# Reshaping an antibody interface against a DUF1059 protein

The starting design was an antibody Fv that lay against a DUF1059 domain-containing protein from the Terrabacteria group, making most of its contacts through CDR-H3.

Target sequence: MGMRAIDCECGRHLEAPDDEGLVRRVREHAERDHPEMGLGEEEARRMVAERGYSSTGDENVDPRAPSGA

Starting Fv: VH: EVQLVESGGGVVQPGRSLRLSCAASGFTFSFYAMHWVRQAPGKGLEWVAVIWHDGSEKYYADSVKGRFTISRDNSKSTLYLQMNNLRAEDTAVYYCARQLPEFGPPDSRPAYFLAYWGQGTLVTVSS VL: QSVLTQPPSVSAAPGQKVTISCSGSSSNIGSSDVSWYQQLPGTAPKLLIYDNNRRASGIPDRFSGSKSGTSATLGITGLQTGDEADYYCGTVDSSTSTGVFGGGTKLTVL

Predicted structure:
Amino acid sequence: MGMRAIDCECGRHLEAPDDEGLVRRVREHAERDHPEMGLGEEEARRMVAERGYSSTGDENVDPRAPSGA
Amino acid sequence: EVQLVESGGGVVQPGRSLRLSCAASGFTFSFYAMHWVRQAPGKGLEWVAVIWHDGSEKYYADSVKGRFTISRDNSKSTLYLQMNNLRAEDTAVYYCARQLPEFGPPDSRPAYFLAYWGQGTLVTVSS
Amino acid sequence: QSVLTQPPSVSAAPGQKVTISCSGSSSNIGSSDVSWYQQLPGTAPKLLIYDNNRRASGIPDRFSGSKSGTSATLGITGLQTGDEADYYCGTVDSSTSTGVFGGGTKLTVL
Repeated sequence: MGMRAIDCECGRHLEAPDDEGLVRRVREHAERDHPEMGLGEEEARRMVAERGYSSTGDENVDPRAPSGA
Repeated sequence: EVQLVESGGGVVQPGRSLRLSCAASGFTFSFYAMHWVRQAPGKGLEWVAVIWHDGSEKYYADSVKGRFTISRDNSKSTLYLQMNNLRAEDTAVYYCARQLPEFGPPDSRPAYFLAYWGQGTLVTVSS
Repeated sequence: QSVLTQPPSVSAAPGQKVTISCSGSSSNIGSSDVSWYQQLPGTAPKLLIYDNNRRASGIPDRFSGSKSGTSATLGITGLQTGDEADYYCGTVDSSTSTGVFGGGTKLTVL
């Protein structure tokens, strides 16, 4: 099963089965740990679409993908 | 309630040393890269140095390289700037600043978006 | 001079709009994202815009940013007297991983 992922500079690895789930995790993390970003839903969707990556089951394995919380 | 409070500024003669501190509170200090930025009286901002959240990477402006050392103690939530061989052109207000975190794949390029700033500490280097 | 070039000053009447330019090179604005800062007299700088065009938390939508090539622009509409400040662009020199700022633009609201 492929996972969608995005890493925060703070060391947090975020992942979910799809982009909708990943957007929720990014928003939850940002609200809790980085509220100054002012990250709205539309911005989070764009971030996931532009900056997210697949962590398993694709042709491009990411050897540095950290385990997430 | 993010707070950054710089201290350690003062009046010193050329060639002397000072160490600046920045006490951080209201956030998890070890999550963030931290910066020093300075501003000479009546002049613009000049970026000085950055240190990664875990201390693994440090970068300096050419104007201070070899004389200044940025460091951090995550257990004390404190950022430092050791300033050696001070010169008149180092006279400035020194700000400590916290960047926004970057999101992306593990090999993302840095972006220095400085979201929080202290009120600064004045360093005056004069004979 | 500063690595990024900004006009030294701009002015406009309340309610008007201004743009502030920031000109760099391929090693900085051309390869790295831009931020904008407001510095009110006697205070520390405040982040307005990051990631070229995204407003920081609490920044009203009359502030906007854009980037094209090696140049960036801050737009301010509906000018208010409280907008009188110095404005700085900032980015990263990608070849050295060092931060760089523009020389600053003084905005006067007349």

All structures and binding outcomes here were predicted by computation, and none was measured. Residues are numbered sequentially along each chain, not by an antibody convention.

VH Glu102 and Gly104 paired backbone to backbone with target Glu9 and Asp7, while VH Phe103 sat between the target's strand and helices. VH Phe31 and Tyr32 covered the region around target Asp33 and His34, and VH Arg98 formed a salt bridge with target Glu36. The VL domain met the target's helices through its Tyr50, Arg54 and Ser57.

## 1. VH F103I

The first swap was F103I, in CDR-H3. The phenylalanine had packed against target Ile6, Cys8, His29, Met37 and Met47, with its backbone hydrogen-bonded to target Arg51. Built from the starting design, the variant was predicted to be the weaker binder. Isoleucine lost His29 and the Arg51 bond, although VH Pro105 now touched Arg51. A shorter, branched side chain probably filled this hydrophobic pocket less well.

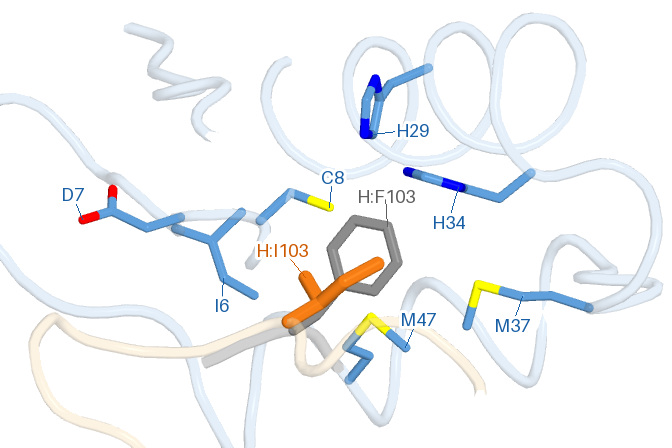
VH F103I beside target Ile6, Cys8, His29, Met37 and Met47, with the old side chain gray, the new one orange and target residues blue. Here and below, any dashes link polar atoms that lie close in one sampled model; the discussion ignores those that don't recur across predictions.

## 2. VH F103S

F103S replaced the same pocket-filling ring with a small polar side chain. The swap left the predicted affinity severely compromised. No reliable pose emerged, so there were no new contacts to read. Serine presumably offered too little nonpolar surface to anchor the loop.

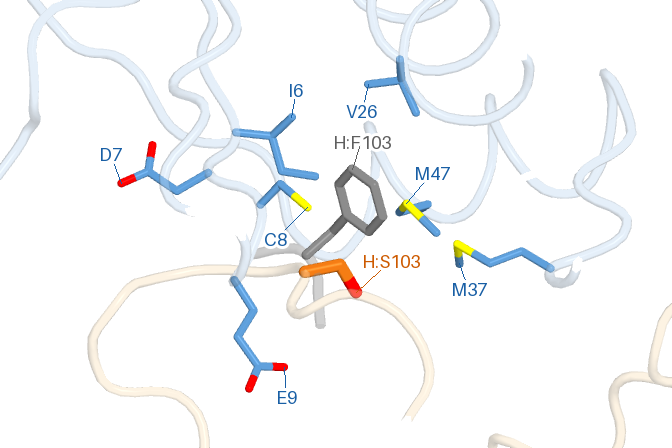
VH F103S laid onto the earlier design's pose, near target Ile6, Cys8, Val26, Met37 and Met47.

## 3. VH P105N

Further along CDR-H3, Pro105 rested on Tyr53 of a target strand. With P105N, the Fv was expected to bind more tightly. Asparagine kept that packing and added a hydrogen bond to the backbone of target Arg51. Elsewhere, VH Phe103 reached target Val26 and VL Arg54 packed against target Arg46. The new bond may have helped, but so may these adjustments around it. The swap was carried forward.

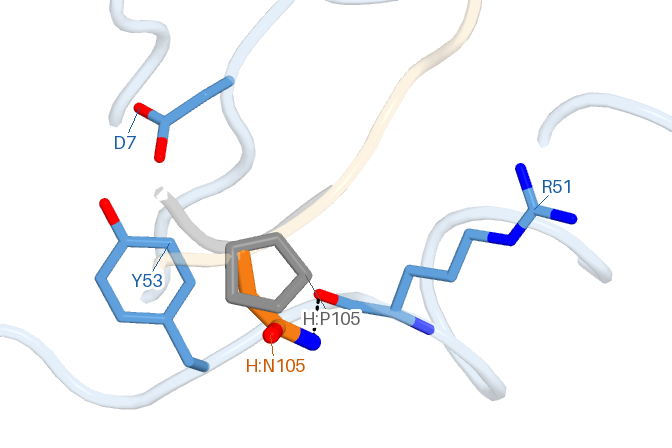
VH P105N with target Asp7, Arg51 and Tyr53.

## 4. VH Y116L

Y116L changed a tyrosine at the base of CDR-H3 that packed against target Glu36. The Fv bearing it was predicted to hold the target better than the best design so far. Leucine itself made no lasting contact. Instead the pose shifted, and VH Tyr32 moved its packing from target His34 to Glu36. Removing the ring may have let the Fv settle more comfortably, though the contacts did not establish this. Leu116 was kept alongside Asn105.

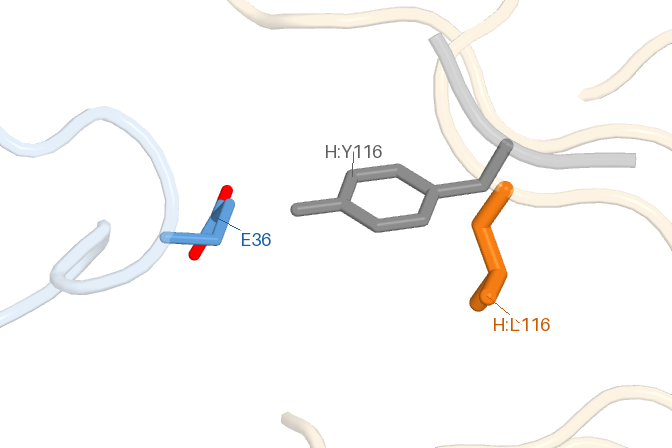
VH Y116L with target Glu36.

## 5. VH P101V

Next came P101V, at a CDR-H3 proline lying against target His34 and Met37. Once valine was introduced, the Fv became a much weaker binder in the prediction. Valine held His34 but lost Met37. In this setting, the loop may have needed proline's rigidity to stay against the methionine.

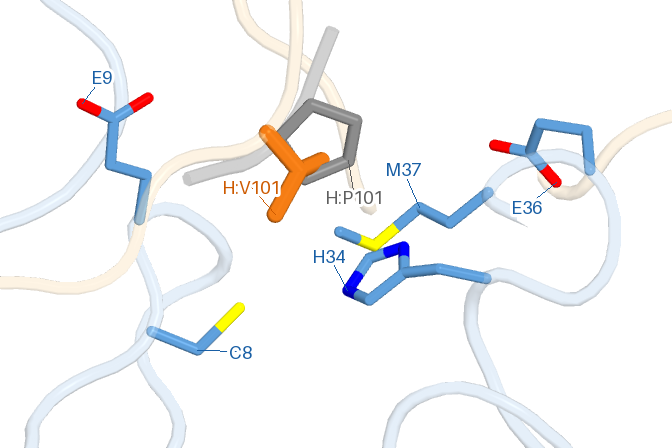
VH P101V with target Cys8, Glu9, His34, Glu36 and Met37.

## 6. VH E102L

E102L removed a charge from CDR-H3. Besides its backbone bonds to target Glu9, the glutamate had packed on that residue and formed a salt bridge with target Arg51. Against the best design so far, the computed outcome was a loss. The backbone bonds survived, but the side-chain contacts went, the pose shifted, and VH Pro101 came off target Met37. The acid probably helped hold the loop in place by pairing with Arg51.

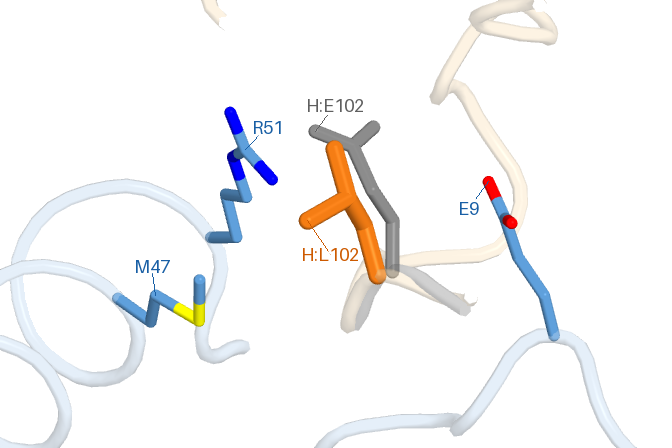
VH E102L with target Glu9, Met47 and Arg51.

## 7. VL R54T

In CDR-L2, Arg54 formed a salt bridge with target Glu43 and packed against target Arg46, despite their shared charge. The R54T variant, built from the best design so far, was modelled as the weaker binder. Threonine had no persistent contact with the target. Being short and neutral, it apparently gave up more at Glu43 than it saved in repulsion from Arg46.

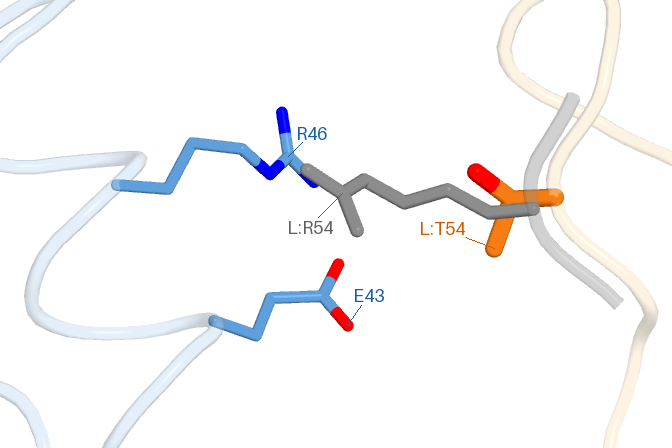
VL R54T with target Glu43 and Arg46.

## 8. VH F103L

F103L returned to the pocket, where the ring now touched target Val26 as well as Ile6, Cys8, His29, Met37 and Met47. Introducing leucine compromised the predicted affinity. It kept Ile6, Cys8, Met47 and the backbone bond to target Arg51, but lost Val26, His29 and Met37. As with isoleucine, hydrophobicity alone seemed insufficient without the breadth of the ring.

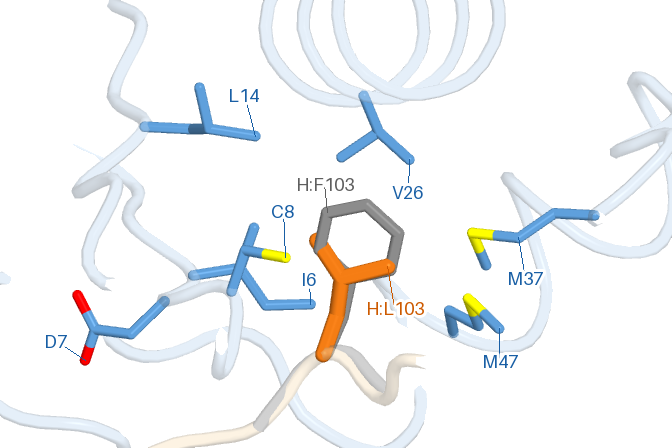
VH F103L with target Ile6, Cys8, Leu14, Val26, Met37 and Met47.

## 9. VL R54K

R54K put a different base in place of the arginine that paired with target Glu43 and leaned on target Arg46. With it, the Fv was expected to bind about as tightly. Lysine preserved the salt bridge and packed on Glu43, while its charge remained near Arg46. Taken with the threonine result, this suggested that reach and positive charge mattered more than arginine's particular shape. Arg54 stayed.

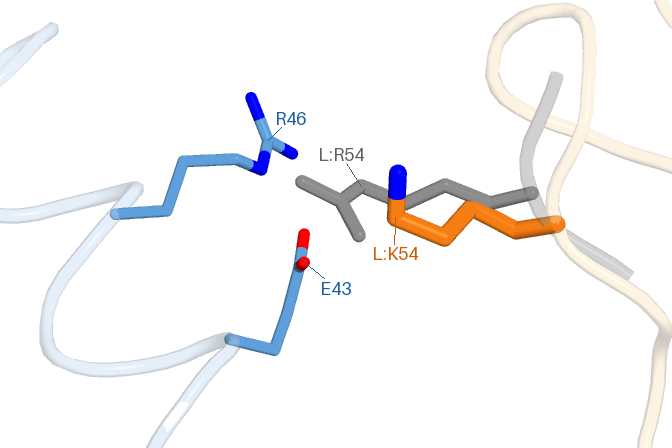
VL R54K with target Glu43 and Arg46.

## 10. VH R98Y

At the start of CDR-H3, Arg98 both packed against target Glu36 and formed a salt bridge with it. The candidate bearing R98Y was predicted to stick less well than the best design so far. Tyrosine only grazed Glu36, and the missing ion pair was the likeliest cause of the loss.

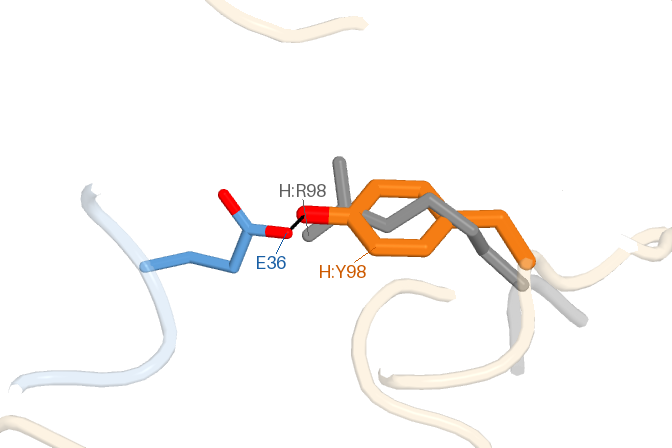
VH R98Y with target Glu36.

## 11. VH L100R

L100R altered a CDR-H3 leucine that by now only brushed target Glu9 and Met37. Once arginine was in place, the modelled Fv became a tighter binder. The new residue packed on Met37, hydrogen-bonded to its backbone and formed a salt bridge with target Glu43. VL Tyr50 also bonded to Glu43, VH Tyr32 regained its packing on target His34, and VH Phe103 reached target Leu14. Arginine probably suited the spot because its long stem could lie on the methionine while its tip reached the acid. It joined Asn105 and Leu116 in the best design so far.

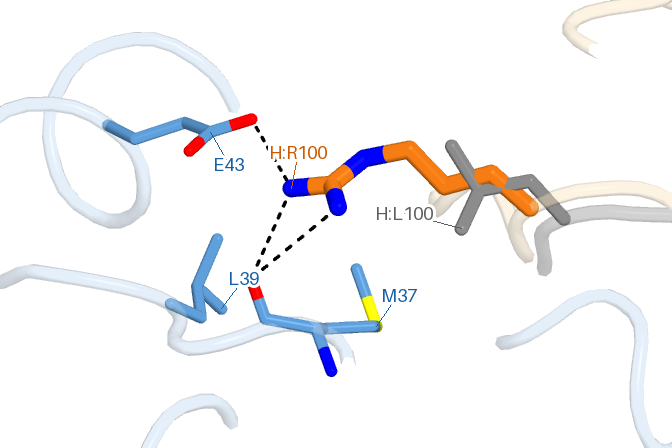
VH L100R with target Met37, Leu39 and Glu43.

## 12. VH Y32E

In CDR-H1, Y32E replaced a tyrosine that packed against and hydrogen-bonded to both target His34 and Glu36. Relative to the best design so far, the predicted result was a loss. Glutamate kept only the bond to His34 and brought a negative charge close to Glu36. Lost ring packing and charge repulsion probably both contributed.

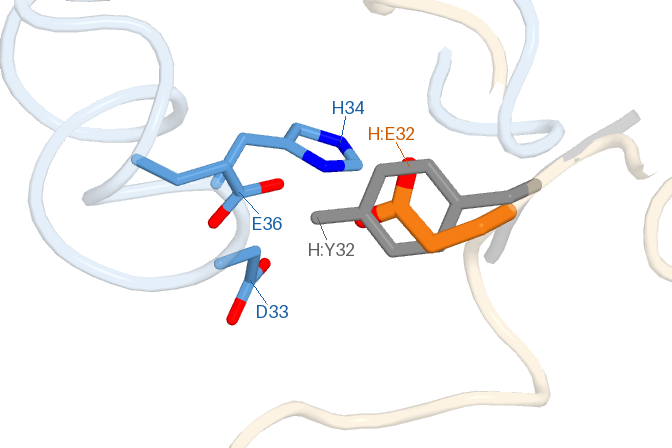
VH Y32E with target Asp33, His34 and Glu36.

## 13. VH P101V

P101V was tried again, now next to VH Arg100, with the proline still lying on target His34 and Met37. This variant was predicted to be neither stronger nor weaker than the best design so far. Valine kept both contacts, although Arg100 let go of Met37 and VH Tyr32 stopped packing on His34. The contrast with candidate 5 suggested that valine was tolerable when the surrounding loop let it reach Met37. Proline was retained.

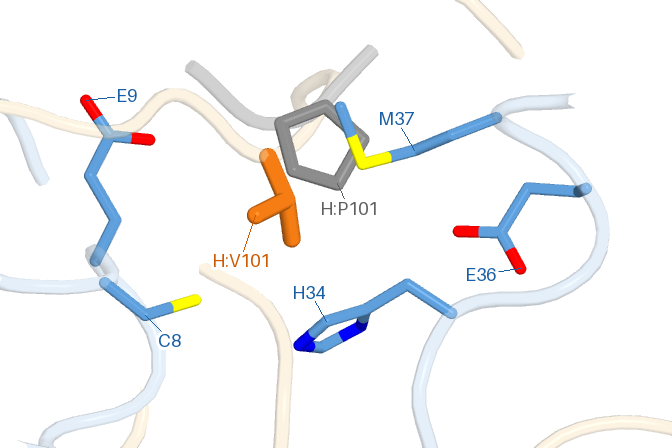
VH P101V with target Cys8, Glu9, His34, Glu36 and Met37.

## 14. VH R100V

R100V shortened the side chain that spanned target Met37 and Glu43. The swap lowered the computed affinity. Valine made only a glancing contact with target Glu9. VL Tyr50 lost target Glu43, and VL Arg54 lost a salt bridge to target Glu42 while gaining packing on target Arg46. The arginine at VH 100 therefore seemed to support the VL contacts as well as making its own.

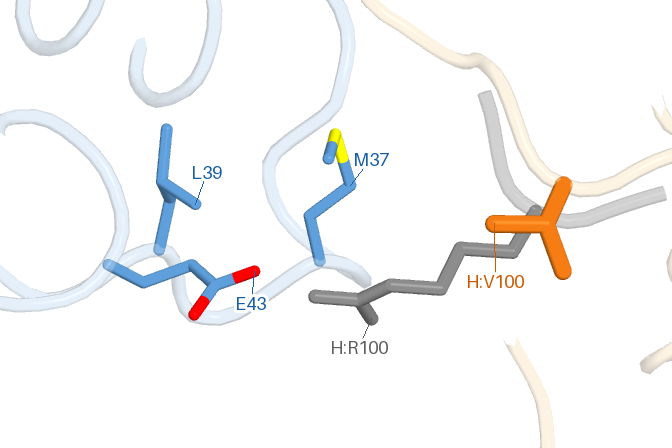
VH R100V with target Met37, Leu39 and Glu43.

## 15. VH N105I

N105I replaced the asparagine that bonded to the backbone of target Arg51 and packed on target Tyr53. With isoleucine, the Fv was expected to bind far less tightly. The Tyr53 contact remained, but the hydrogen bond went, as did the packing of VH Glu102 on target Glu9 and of VH Phe103 on target Leu14. A β-branched residue may have distorted this part of the loop.

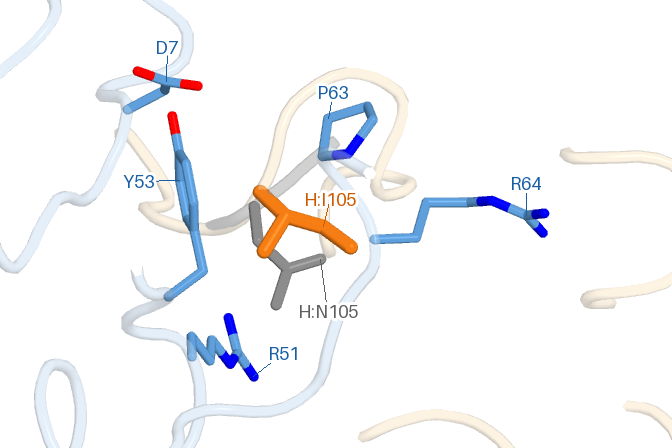
VH N105I with target Asp7, Arg51, Tyr53, Pro63 and Arg64.

## 16. VH N105P

N105P restored the original proline in place of the same asparagine, with its contacts to target Arg51 and Tyr53. This Fv was predicted to hold the target about as well as the best design so far. Proline packed on Tyr53 without the Arg51 bond, VH Phe103 lost target Leu14, and the charge of VH Glu102 came near target Glu9. The bond was apparently dispensable in this background, so isoleucine's penalty more likely came from its shape. Asn105 stayed.

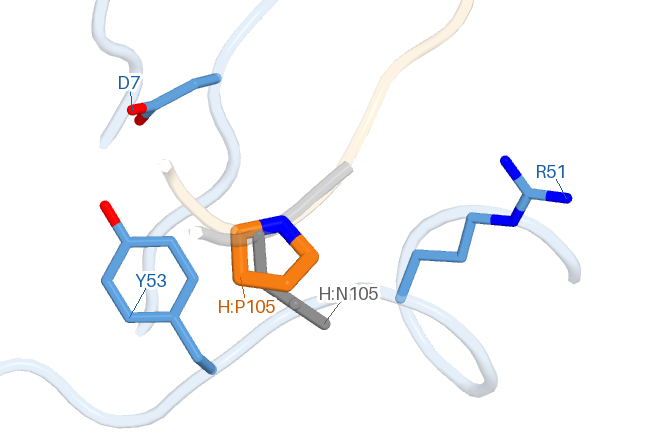
VH N105P with target Asp7, Arg51 and Tyr53.

## The resulting design and what the target favored

The best design overall was candidate 11, carrying VH L100R, P105N and Y116L with VL unchanged. Its interface was confidently modelled, and it was predicted to bind far better than the starting Fv.

Final Fv: VH: EVQLVESGGGVVQPGRSLRLSCAASGFTFSFYAMHWVRQAPGKGLEWVAVIWHDGSEKYYADSVKGRFTISRDNSKSTLYLQMNNLRAEDTAVYYCARQRPEFGNPDSRPAYFLALWGQGTLVTVSS VL: QSVLTQPPSVSAAPGQKVTISCSGSSSNIGSSDVSWYQQLPGTAPKLLIYDNNRRASGIPDRFSGSKSGTSATLGITGLQTGDEADYYCGTVDSSTSTGVFGGGTKLTVL

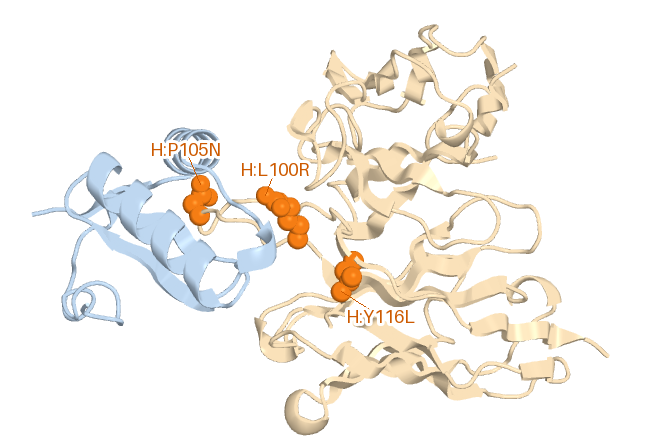
The whole final complex, with the target pale blue, the Fv pale orange and side chains that differ from the start shown as orange spheres.

The predictions favored a broad aromatic ring at VH 103, filling the target's hydrophobic pocket while its neighbours paired with the backbone of target Asp7 and Glu9. Around that anchor they favored complementary charges: arginine at VH 98 for target Glu36, arginine at VH 100 for target Glu43, arginine or lysine at VL 54 for the same acidic patch, and glutamate at VH 102 for target Arg51.

Tyrosine suited VH 32, over target His34 and Glu36. Proline was the safer choice at VH 101, since valine's fate depended on the background. Asparagine or proline served at VH 105, and leucine was preferred to tyrosine at VH 116 despite making no steady contact. The changes to avoid, by these predictions, were shrinking the VH 103 ring, neutralizing the paired charges, placing an acid beside target Glu36 and putting isoleucine at VH 105.